Client: A phenylalanine in a loop stands out at this site on D,D-heptose 1,7-bisphosphate phosphatase from Alphaproteobacteria.

The target is: MKSPRHTERRYSAPVPESPSSQPPRPALFLDRDGVLNEDHGYVSRWEDFRWIPGAREAVAAFNRAGWLVIVVTNQSGVGRGFYTEDAVRVLHARMAEDLATVGAHIDAFYYAPQHPEAPVDAYRHPDPPLRKPNPGMILQALADWPIDRDASLLIGDKPSDLEAALRAGIKGVLFEGGDLRQFLADEALLPT

The starting nanobody, numbered sequentially like the target, is: QVQLQESGGGLVQAGGSLRLSCTTSGFTSGTRKLSWFRQAPGEEREFVGAISTISTSGDYADSVKGRFTISRDNAKNTFYLQMNSLKTEDTAVYYCARDETDDFDNSPMVWGQGTQVTVSS

Structure prediction before any mutation:
């Protein structure tokens, strides 16, 4: 397995305890843009960020059910030179702060900053392992957390999200817009 | 067709200021960001900063934070890079760039021809 370069040293999920000391938990993997927030292209700052209706309530529901909630997001705007990794981390911290006001949390954020056409060498990679449809972010989360893969679910809004889930052995579901919590209820995907 | 043209480069003493302009034409309404890059001879291209085409906030490389500011004048289809407290290591050709279309990850980048900034000690 190829080590992620630059990005993984600066942002990584907490390392879980040994699998023998923690039973596996189901994980909800979420795309960010188009699932948690409205996607207007290269959303990088809180002032441009708008929660998808029902998104915070959906996260809270899975928190209450004991699921891990993990974001896996392509952030090619970093690689394409439209914002920085620091901007990504700041936005994710603001998301976490806002979720906390409704008693919700995200257990980990994973992002993929590289792009095949990145203007800057540090972010250029012909086939970035972390960038969806490659499963690298999901696989990294599976290695970092005691996740029950077979009980886990990915919600994405693009075919590349579903392909990344498929390659990682995770059930993928396409969200086509609207209220995220209501969508999950209608699809019988909310935990009981 | 999207076109970009930089102007305003020149020779400036260390500690001085300079403002670059990037005039845009033919852009699609869906593109959200305009970026500045720089490249010194024999060095790799370096990200300088970016601004939303619809807001006033920008993102900057650590090497220029607090010294450089990007702004825009939508009426003139022009973006500016205000460079203050210039250092000799800021010497480079400066480029503006943006996506050609609103197909984000799949859009080609469009580049200007560049404008030389030389900072003398």

Consultant: Every structure and outcome here is a model's prediction, plausible but untested by experiment.

Client: The first step is D99L in CDR3. The aspartate lies against target Y42 and F82, hydrogen-bonds to Y42 and forms a salt bridge with R80.

Consultant: It ranks higher and becomes the template. Leucine gives up the polar bonds but still touches both rings, which probably suit a nonpolar neighbor better. Binder K33 gains a hydrogen bond to target Y42's backbone, and binder F104's backbone gains one to target R80.

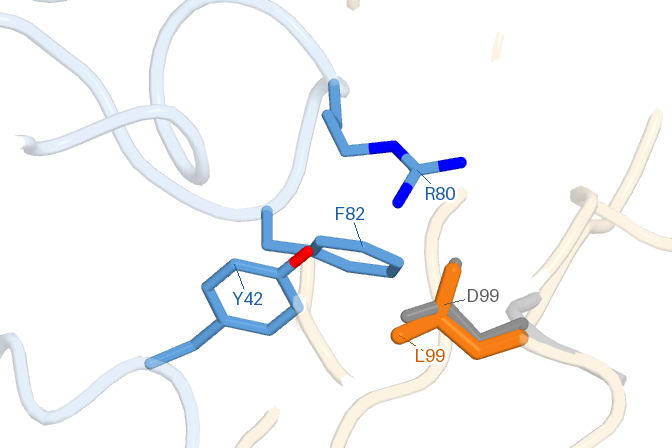
D99L beside Y42, R80 and F82, with the old side chain gray, the new one orange and target residues blue. Here and below, any dashes link polar atoms that lie close in one sampled model; only those that persist from model to model count as bonds in the text.

Client: What about S35F in CDR1? The serine hydrogen-bonds to target G81's backbone and touches F82.

Consultant: That ranks far lower, and the binder has no reliable predicted placement. A phenyl ring probably cannot fit so near the target's backbone.

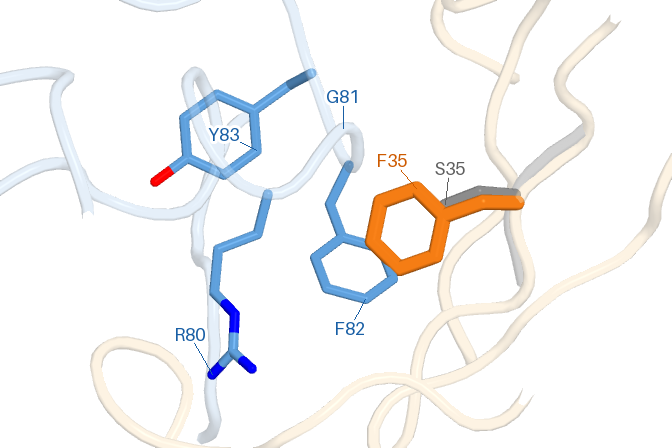
S35F laid onto the earlier pose, with target R80, G81, F82 and Y83.

Client: L99Y replaces the leucine resting against target Y42 and F82.

Consultant: Predicted binding is much weaker. Tyrosine keeps target F82 but leaves Y42 and hydrogen-bonds to R80. Although other bonds form, binder K33 loses its bonds to target Y42 and S44, suggesting that the larger polar ring unsettles its neighbors.

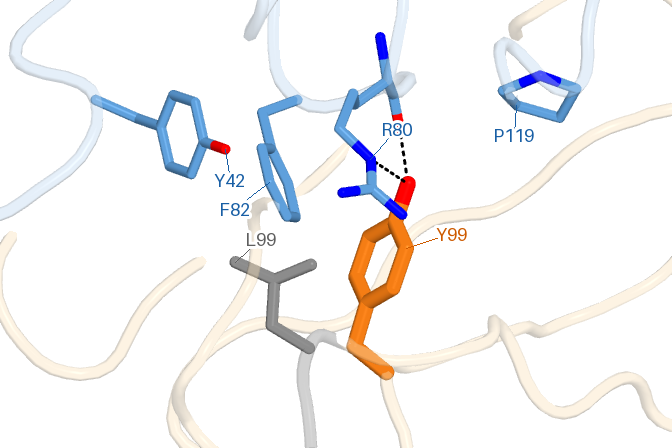
L99Y with target Y42, R80, F82 and P119.

Client: And A50Y in CDR2, where alanine touches target F82?

Consultant: It ranks far below the template, with no dependable binding arrangement. The space beside F82 likely accepts a methyl group but not a ring.

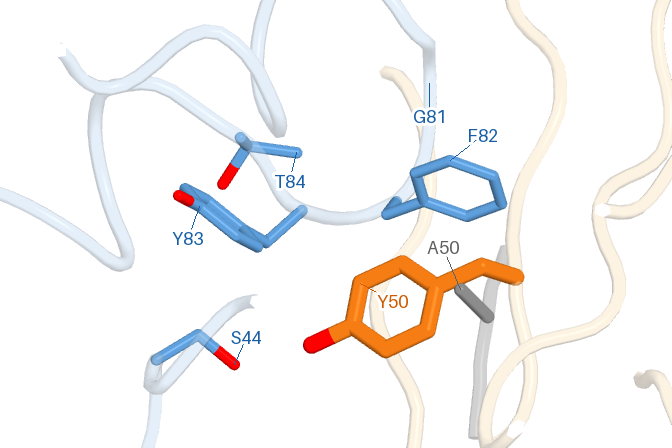
A50Y near target S44, G81, F82, Y83 and T84.

Client: S35H puts histidine where serine bonds to target G81's backbone.

Consultant: This ranks far lower, and the model cannot settle on a complex. Histidine can hydrogen-bond yet fares like phenylalanine, so size is the likely problem.

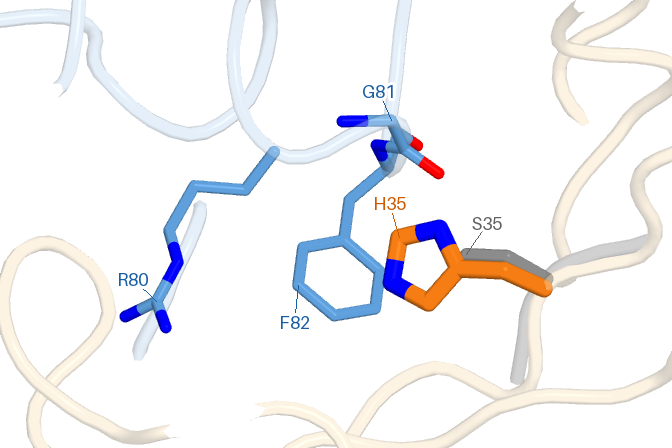
S35H laid onto the earlier pose, with target R80, G81 and F82.

Client: How does L99W do, given leucine's contacts with target Y42 and F82?

Consultant: It is predicted to bind more weakly. Tryptophan touches both rings, and binder D105 adds a backbone bond to target R80, so the contacts don't explain the drop. Leucine may simply fit better.

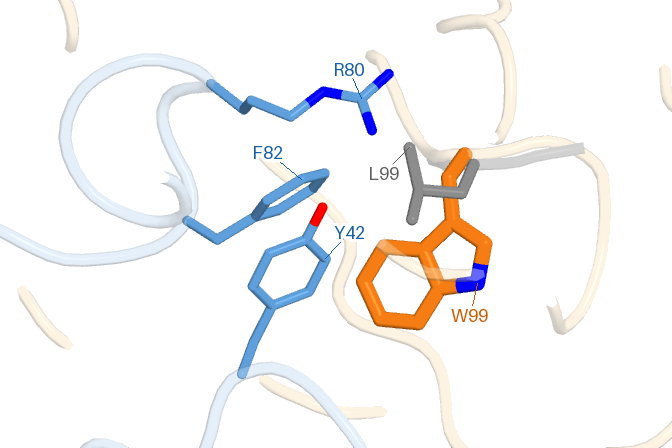
L99W with target Y42, R80 and F82.

Client: R32Y changes a CDR1 arginine that touches target H40 and hydrogen-bonds to its backbone.

Consultant: The mutation ranks higher and joins the template. Tyrosine makes no lasting target contact, but in CDR2, T56 gains side-chain and backbone bonds to target E47 while binder S57 loses its own. The benefit may be indirect, through how the loops settle.

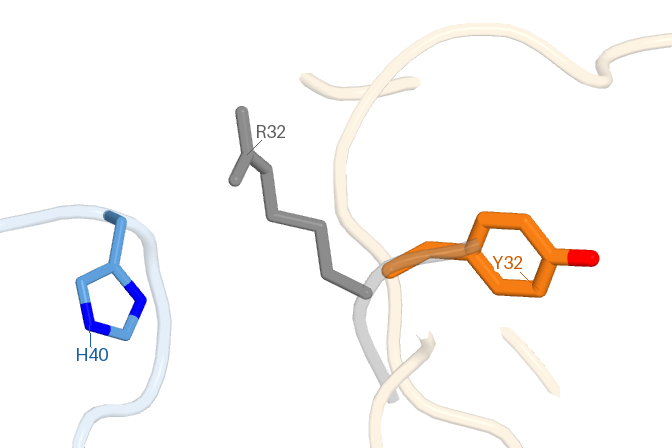
R32Y beside target H40.

Client: Next is F104Y in CDR3. The ring lies along target H40, G41 and Y42, and its backbone bonds to Y42 and R80.

Consultant: The ranking is essentially unchanged, so the template keeps phenylalanine. Tyrosine retains everything except the H40 contact, and its hydroxyl apparently finds no partner.

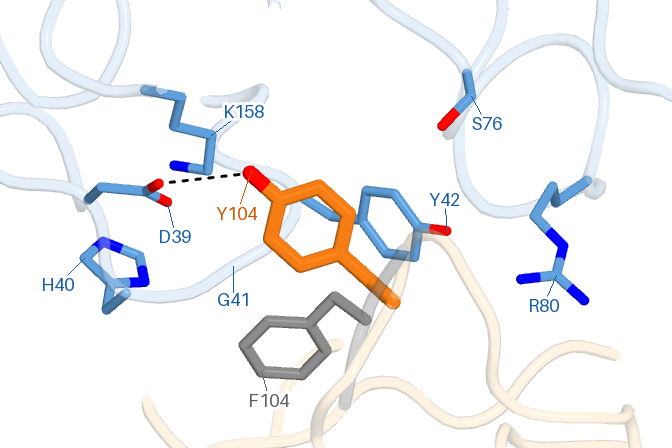
F104Y among target residues including H40, G41, Y42 and R80.

Client: And F104G, removing the ring from target H40, G41 and Y42 altogether?

Consultant: Tighter binding is predicted, and this becomes the template. Glycine keeps only the backbone bond to target R80, but binder D105 gains a hydrogen bond to target Y42 and a salt bridge with R80. A smaller, more flexible residue probably lets that aspartate settle in.

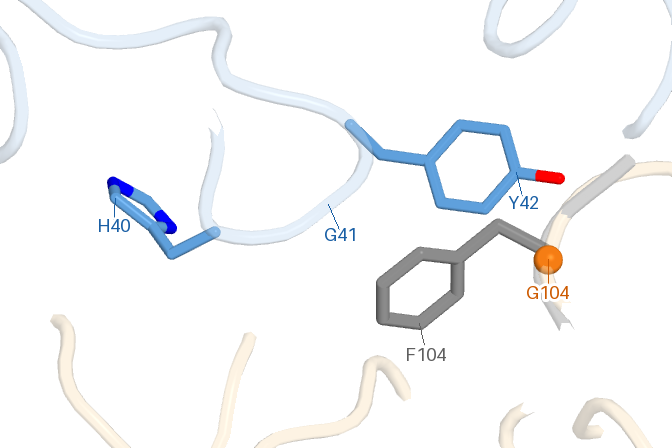
F104G with target H40, G41 and Y42.

Client: T31Y alters a CDR1 threonine that only grazes target H40.

Consultant: It ranks lower. Tyrosine lies against target H40 and G41 and hydrogen-bonds to G41's backbone, so the added contacts leave the result unexplained.

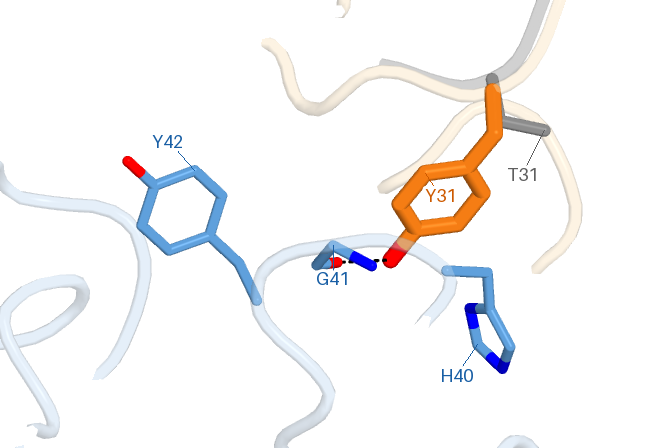
T31Y near target H40, G41 and Y42.

Client: What of I54S in CDR2? The isoleucine leans on target D48.

Consultant: The variant is predicted to bind more weakly. Serine has no stable contact, and binder T56 loses its side-chain bond to target E47. Isoleucine's bulk may help seat this loop.

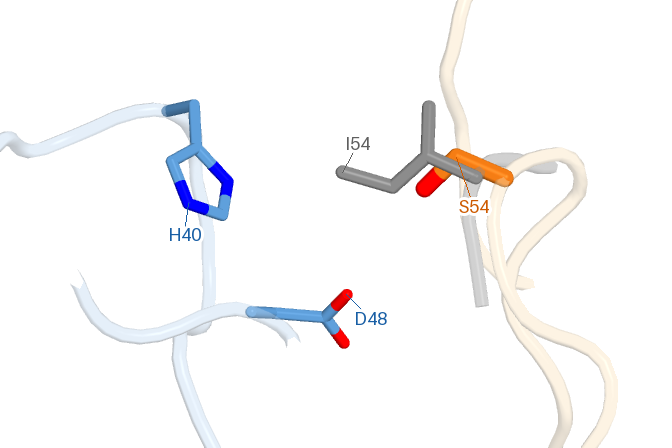
I54S with target H40 and D48.

Client: I54T puts a smaller branched residue at that same contact with target D48.

Consultant: This also ranks below the template. Threonine just brushes D48, and binder D105 loses its salt bridge with target R80. Both mutations suggest that a longer nonpolar side chain helps here.

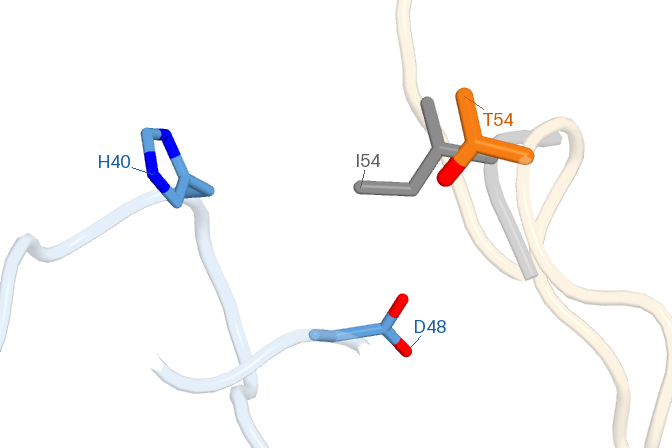
I54T with target H40 and D48.

Client: D59L replaces a CDR2 aspartate that hydrogen-bonds to target S44, forms a salt bridge with R45 and touches Y83.

Consultant: It ranks much lower. Leucine touches target Y83 and A87 but cannot make those polar bonds. Binder S57 gains a bond to target R45, yet binder T56 and K65 lose their links to target E47 and D86, respectively. The carboxylate likely anchors this whole stretch.

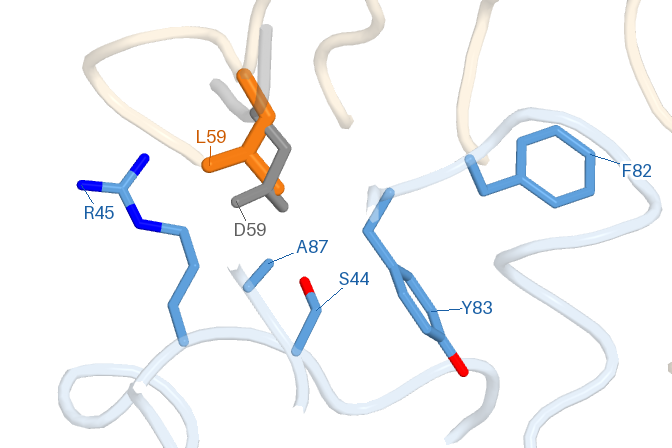
D59L with target S44, R45, F82, Y83 and A87.

Client: And K33R in CDR1? The lysine lies against target Y42 and F82, bonding to S44 and Y42's backbone.

Consultant: The prediction is for far weaker binding. Arginine keeps those contacts and adds a bond to target F82's backbone, but binder T56 loses its bonds to target E47, and binder D105 its salt bridge with target R80. The bulkier tip may displace both neighboring loops.

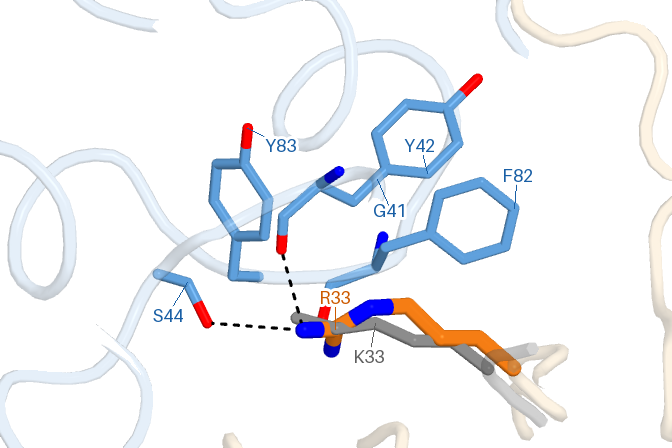
K33R with target G41, Y42, S44, F82 and Y83.

Client: T56V changes the threonine whose side chain and backbone both bond to target E47.

Consultant: It ranks about level with the template and is not carried forward. Valine keeps the backbone bond, so the hydroxyl seems dispensable.

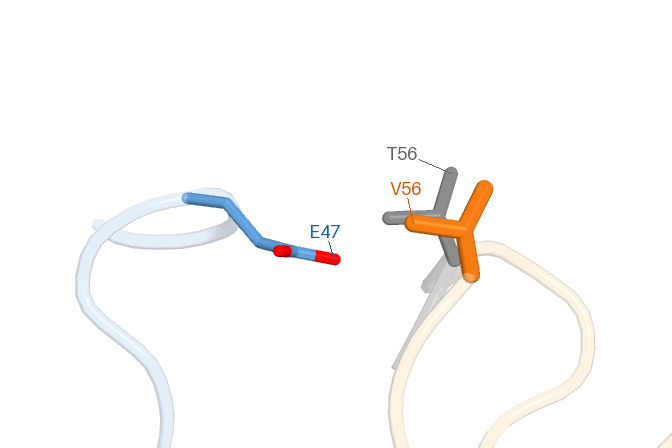
T56V beside target E47.

Client: What about S57T, where the serine's backbone bonds to target R45?

Consultant: Predicted binding hardly changes, and serine stays. Threonine hydrogen-bonds to R45, probably an even trade, while binder E44 loses contact with target D121.

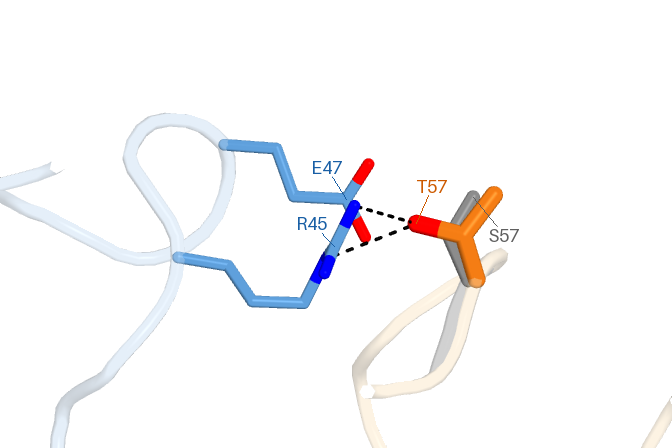
S57T with target R45 and E47.

Client: Which design comes out best overall?

Consultant: The one carrying D99L, R32Y and F104G, which ranks far higher than the start: QVQLQESGGGLVQAGGSLRLSCTTSGFTSGTYKLSWFRQAPGEEREFVGAISTISTSGDYADSVKGRFTISRDNAKNTFYLQMNSLKTEDTAVYYCARLETDDGDNSPMVWGQGTQVTVSS

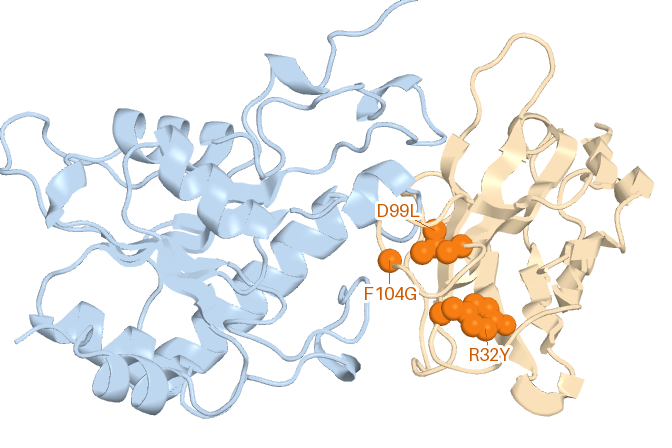
The final complex, with the target pale blue, the binder pale orange and side chains that differ from the start as orange spheres.

Client: So what does this target want from a binder?

Consultant: The predictions favor a close fit around target Y42, G81 and F82. On the binder, that means a medium-sized nonpolar leucine at 99, lysine rather than arginine at 33, and small residues at 35 and 50. Rings at 35, 50 or 99 all rank lower.

Around that core, they favor acidic partners for the target's arginines: binder D59 for target R45, and binder D105 for target R80 and R131, with glycine at binder position 104 apparently making room. In CDR2 they prefer isoleucine at 54 to small polar residues and tolerate conservative changes at 56 and 57. In CDR1, tyrosine is favored at 32 but not at 31. Avoid removing the charge at 59 or adding bulk merely to gain contact.